Our target was a DUF982 domain-containing protein from Rhizobium, with this sequence: MNWHRSDNFAPLILVFHGQQKYRQIRSLRQMAEVLIAAWPSFDGEEYLTAAKICLDAHLGTCSVNEARIALIRAAAEANIPVITVVPAICDEQSSIVEGGASLVKGVHSA

The starting design was a 78-residue minibinder: NKKKEEESESEELLMFLLAIIKVLIGVFKSKGSDDLAAKLEDVLRKAKSGMSVEDTQEAVNKVIAEYREERERRRAAG

Predicted complex (target, then binder):
Amino acid sequence: MNWHRSDNFAPLILVFHGQQKYRQIRSLRQMAEVLIAAWPSFDGEEYLTAAKICLDAHLGTCSVNEARIALIRAAAEANIPVITVVPAICDEQSSIVEGGASLVKGVHSA
Amino acid sequence: NKKKEEESESEELLMFLLAIIKVLIGVFKSKGSDDLAAKLEDVLRKAKSGMSVEDTQEAVNKVIAEYREERERRRAAG
């Protein structure tokens, strides 16, 4: 019904290798766009899961945070570096500024 | 035509739904699962023809479940 209510999630930055380009992803729309237009490979199981979860979240039958997690896993499968916001700290603007490495602590053991 | 923008929010949701189904079709073709891709193409056609969002989601999930069951059988076989 109100599919716009919670389409946003804590930002991710995907760093596409070899093009020195990054994409900030903070919504289901942006997630779908990179899965459709920017993904380097279509045969991954995590890619399939990310596409499925994106659909489910778009339709409101799972949370947008589940979609965010699925995108992170698909990016890891495709060897796309991801910068994530640390969930326990609301440093939405600055944690990623230090060169992106500090968000690795939120992912753990990178 | 700003007033039509509010009605086009429903249309935008449909466009996302269709776009994701198209991604899934591509995934199955890439994996060599043309039969499953054809099933998703049928789901896409029905969604464009007004099949409910809930029924569309169920149909997509069923196709994905078939793929995963087939994959598990093939892995067990060798």

Every structure and binding outcome here was computed, and none was measured in an experiment.

It was through A19M/Y67R that the binder was first modified, and its predicted affinity fell sharply. On the binder's first helix, A19 had rested against target I36. On its third, Y67 had lain against target L48 and hydrogen-bonded to E45. The variant could not be placed reliably, so we could not tell whether a bulkier side chain or a lost ring was responsible. The starting design remained the parent sequence, the one we kept editing until something beat it.

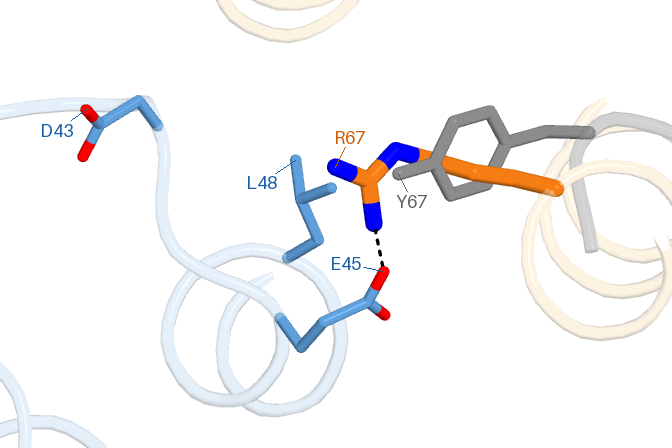
Y67R is shown near target D43, E45 and L48, with the old side chain gray, the new one orange and target residues blue. Only one of the repeated predictions is pictured each time, with dashes for its possible hydrogen bonds; the text counts only contacts that most of the models share.

The computed verdict on L13K was essentially unchanged binding. Leucine had touched target H58 and L59, whereas lysine only grazed H58. Elsewhere, binder F16 gained target L28, and binder F28 lost target L48. The leucine's contacts seemed dispensable, but the edit was not kept.

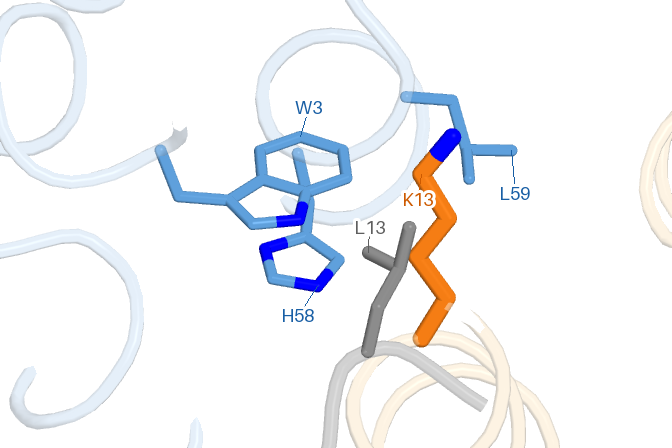
L13K is shown with target W3, H58 and L59.

The I20V/R68S edits severely compromised predicted affinity and were discarded. Binder I20 had sat against target C54 and L55, and binder R68 had hydrogen-bonded to target T49. Both side chains became shorter, and with no trustworthy model of the complex, either could have been to blame.

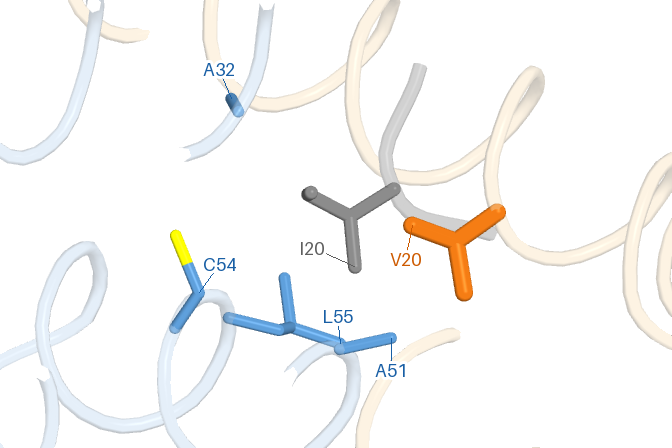
I20V is shown with target A32, A51, C54 and L55.

Next came the S30A variant, whose modelled binding was stronger than that of the parent sequence. Serine had touched F42 in a target loop, and alanine touched both F42 and D43. Alanine favors a helix and needs no hydrogen-bond partner, which may have suited a spot beside an aromatic ring. We carried S30A forward.

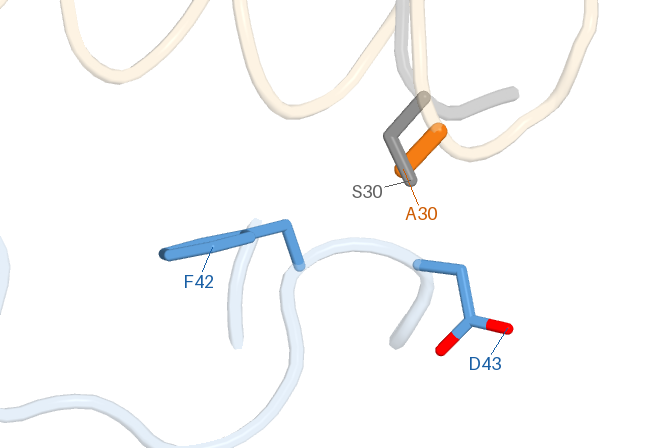
S30A is shown with target F42 and D43.

With L13I/A19F/L24I, predicted affinity fell. Binder I13 kept only a faint contact with target H58, binder F19 met target I36 just as alanine had, and position 24 shifted from target A51 to L48. The large ring found no new partner, and two beta-branched residues may have suited the helix less well. We dropped all three without isolating a cause.

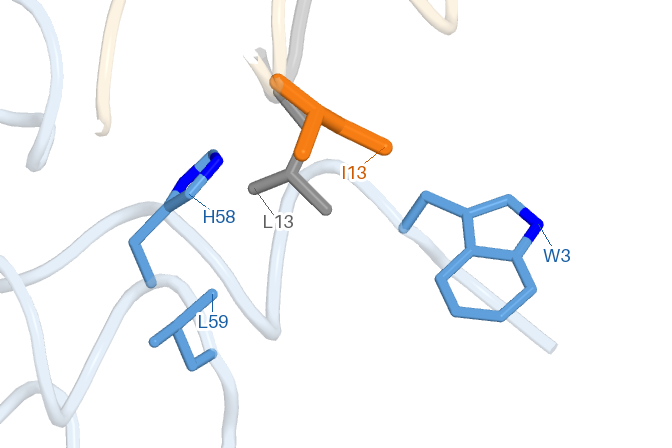
L13I is shown with target W3, H58 and L59.

For I20A, the computed verdict was greatly reduced binding. In the parent sequence, isoleucine had nestled against target A51 and L55, and with alanine no dependable bound arrangement emerged. Here we had a single edit, suggesting that this hydrophobic patch needed a substantial side chain to cover it. Isoleucine stayed.

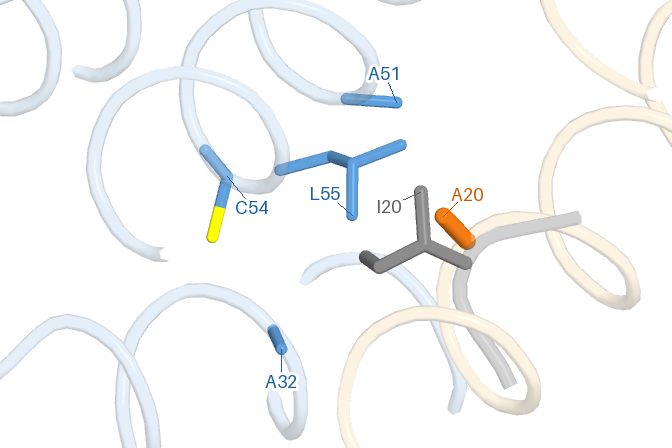
I20A is shown with target A32, A51, C54 and L55.

The A19G/G26R edits boosted predicted affinity. Binder G26 had scarcely reached target F42. Arginine lay against that ring and hydrogen-bonded to target Y47 and the backbone of I36. Meanwhile, binder G19 nearly lost touch with target I36, and binder F16 picked up target L55. Arginine, with a long stem for packing and a tip that donates hydrogen bonds, looked the likelier contributor, though it was not tested alone. Both edits entered the parent sequence.

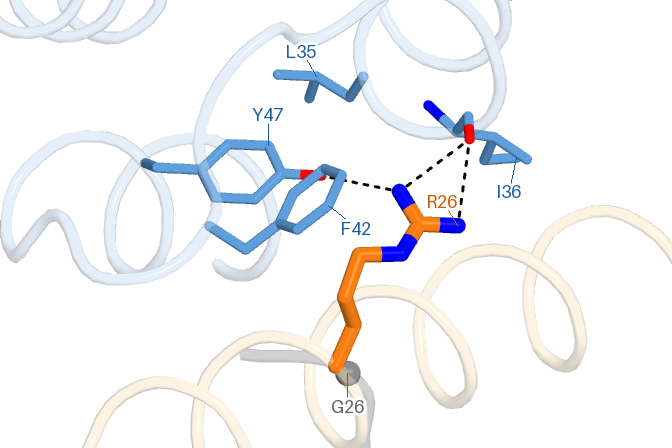
G26R is shown with target L35, I36, F42 and Y47.

When the E12L variant was assessed, its expected binding was on par with that of the parent sequence. A salt bridge to target R29 gave way to a glancing contact, while binder I64 gained target L48. The charge pair apparently added little on balance, and E12 stayed.

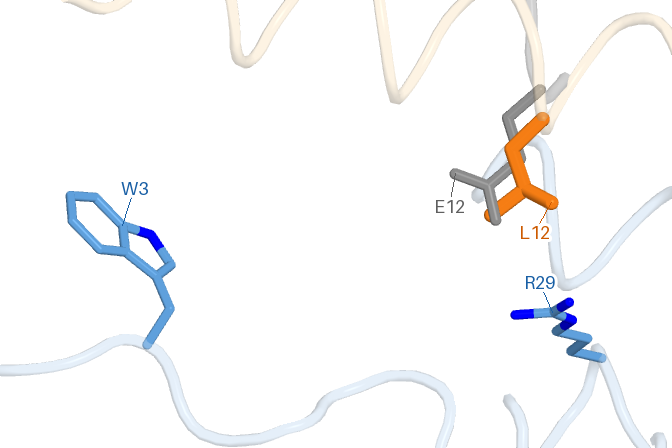
E12L is shown with target W3 and R29.

The binder was then modified through I20M/L24M/V27A, and its predicted affinity rose. Where isoleucine had touched target A51 and L55, binder M20 also reached A32, I36 and C54. Position 24 traded target A51 for L48 and K52, and the smaller binder A27 retained target Y47 and L48. Binder V23, K31 and V60 gained target L35, L48 and K52, respectively, although binder F16 lost target L55 and binder R68 lost its hydrogen bond to target T49. Flexible methionines plausibly followed the nonpolar surface more closely, but the credit belonged to the trio, and we kept all three.

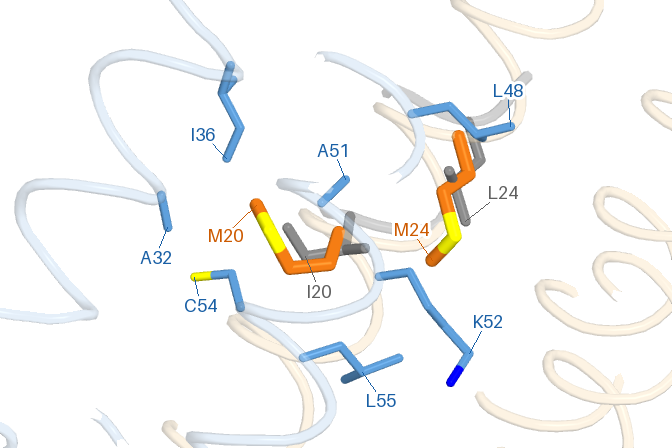
I20M/L24M is shown with target A32, I36, L48, A51, K52, C54 and L55.

The modelled verdict on E9T/R68K was much the same binding. Threonine settled against target W3, which glutamate had only brushed, and lysine gave up arginine's marginal contact with target T49. Both positions seemed peripheral, and neither edit was retained.

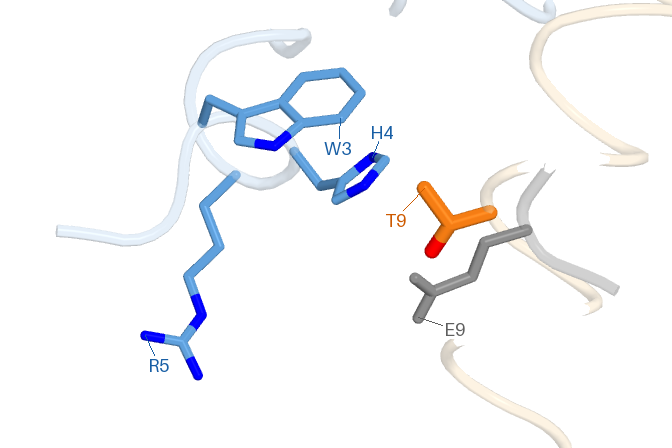
E9T is shown with target W3, H4 and R5.

The I64M edit spared predicted affinity. From the binder's third helix, methionine leaned on target L48 and K52, as isoleucine had. Either hydrophobic side chain apparently sufficed, so the parent sequence stood.

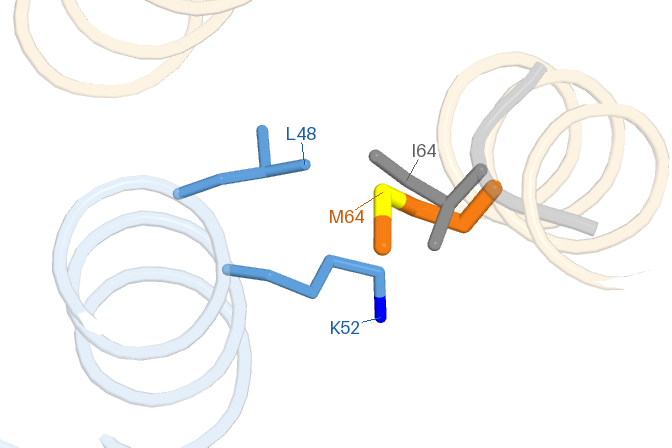
I64M is shown with target L48 and K52.

For the R71K variant, computed binding roughly matched that of the parent sequence. Lysine preserved both the packing and the salt bridge with target E45, as we might expect from another long, positive side chain. R71 remained.

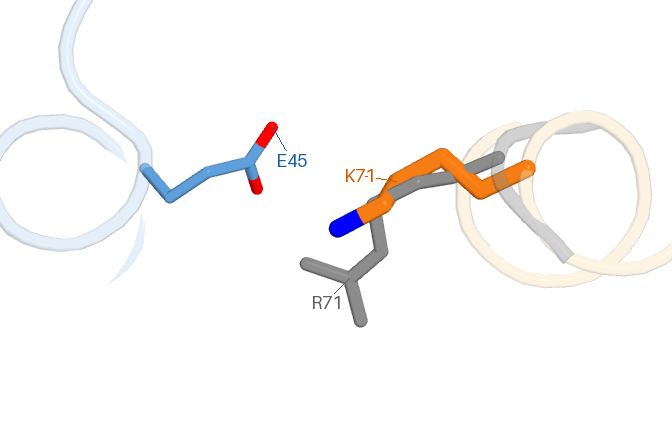
R71K is shown with target E45.

Under V63T/R71K, predicted affinity held steady. Lysine again paired with target E45, and binder position 63 made no lasting contact with the target as either valine or threonine. The added hydroxyl presumably lay outside the interface, and we left both edits behind.

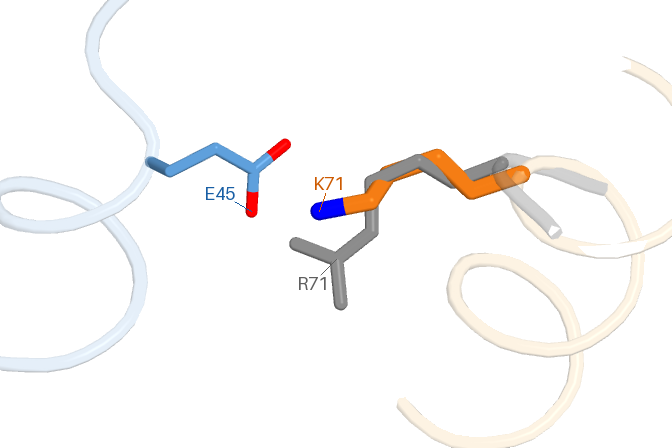
The R71K edit of V63T/R71K is shown with target E45.

On L17M, the computed verdict was about equal binding. Both side chains rested on target L55, so methionine seemed to offer the same hydrophobic contact without reaching anything new. It was not adopted.

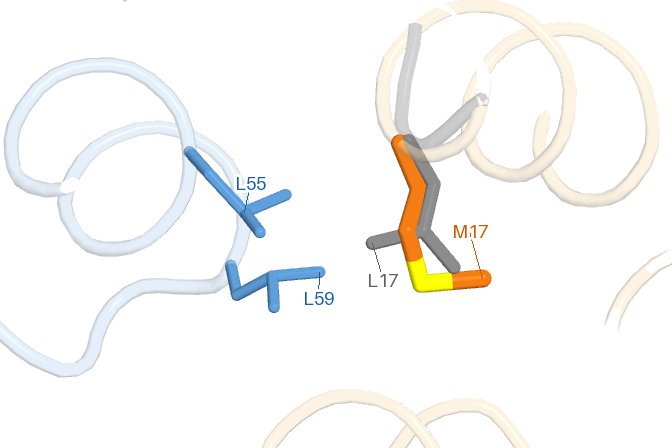
L17M is shown with target L55 and L59.

The L17M/K31M pair left predicted affinity intact. This time binder M17 reached target L59 as well as L55. Binder K31 had made a hydrogen bond to the backbone of target D43 and a salt bridge with E45. Methionine lost both but lay along target D43, G44, E45 and L48. Broader packing may have offset the lost polar bonds, and the parent sequence was retained.

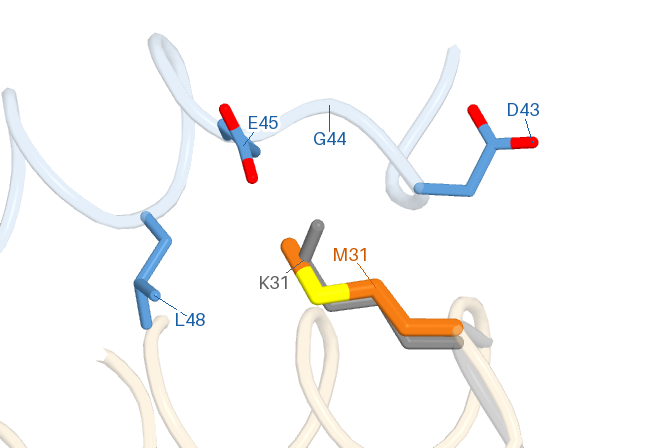
K31M is shown with target D43, G44, E45 and L48.

We then assessed the G19P/R68E variant, and its modelled binding was weaker than that of the parent sequence. Proline pressed against target I36, glutamate found no stable partner, and binder F16 exchanged target C54 for R29. Proline could have distorted the first helix, or glutamate could have been repelled by target E45. The trial did not separate these possibilities, and both edits were rejected.

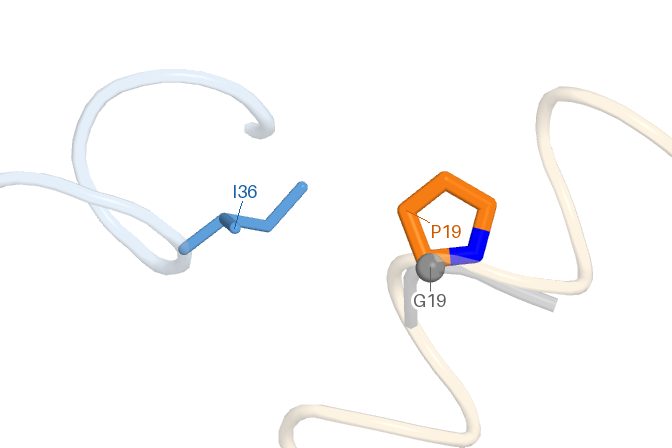
G19P is shown with target I36.

After E9L/G19A, predicted affinity stayed about level. Leucine lost the slight contact with target W3, alanine skimmed target I36 just as glycine had, and binder V23 lost target L35. Neither edit was kept, but the tolerance for alanine hinted that arginine had driven the earlier gain from A19G/G26R.

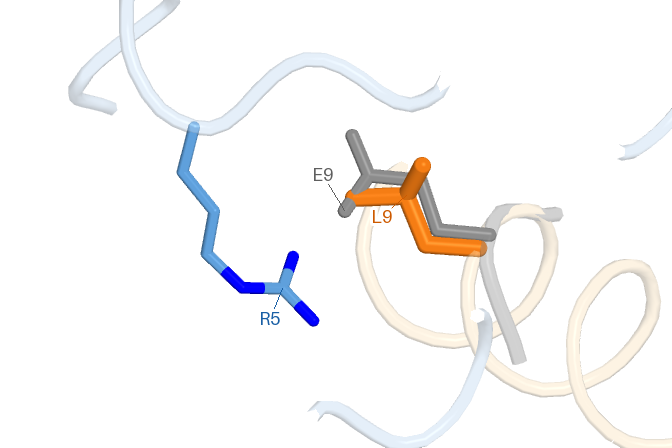
E9L is shown with target R5.

The computed verdict on S10W/R26D/R68Y was reduced binding. Aspartate lost arginine's hydrogen bonds to target Y47 and the backbones of L35 and I36, and hardly reached F42. Binder Y68 formed a hydrogen bond to target T49, binder I64 lost target L48, and binder W10, like serine, had no consistent partner. Short, negative aspartate could not reproduce arginine's bonds, making it the likeliest cause, although it was not isolated. None of these edits was kept.

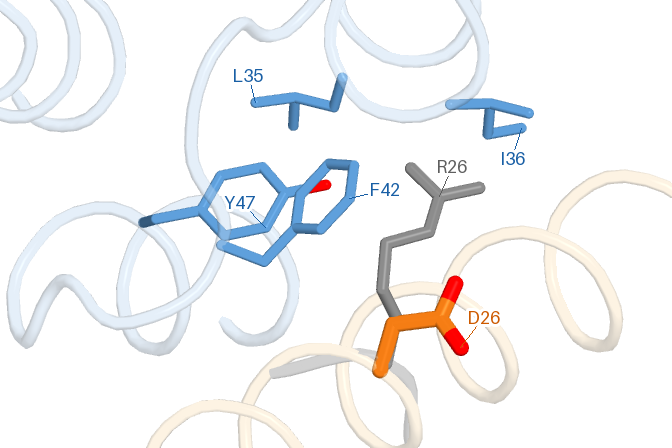
R26D is shown with target L35, I36, F42 and Y47.

The best design therefore carried A19G/I20M/L24M/G26R/V27A/S30A. It had a confidently modelled interface and was predicted to bind far better than the starting design. Here is its sequence: NKKKEEESESEELLMFLLGMIKVMIRAFKAKGSDDLAAKLEDVLRKAKSGMSVEDTQEAVNKVIAEYREERERRRAAG

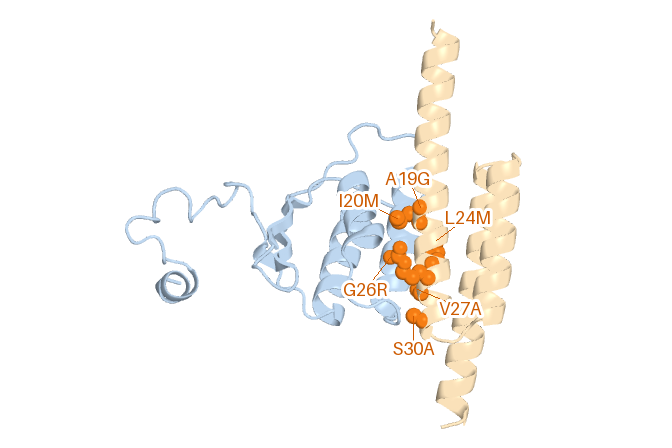
The final complex is shown with the target pale blue, the binder pale orange and side chains that differ from the start as orange spheres.

So what did this target want? The predictions favored a hydrophobic face on the binder's first helix, with F16, L17, M20, V23 and M24 covering the target around I36, L48, A51 and L55. Position 20 needed bulk, with methionine reaching the most partners. Toward target F42 and Y47, they favored a long hydrogen-bond donor at binder position 26 and alanine at 30, while small residues sufficed at 19 and 27.

On the third helix, the favored design kept a hydrophobic residue at 64 against target L48 and K52. Tyrosine at 67 and a positive charge at 71 engaged target E45, and glutamine at 57, never edited, hydrogen-bonded to target D56 and T61. Similar side chains were interchangeable at binder positions 17, 64 and 71, and extra contacts alone did not guarantee a gain. Above all, the predictions argued against shrinking position 20. More tentatively, because these edits came in combinations, they argued against bulk or proline at 19, aspartate at 26 and arginine at 67.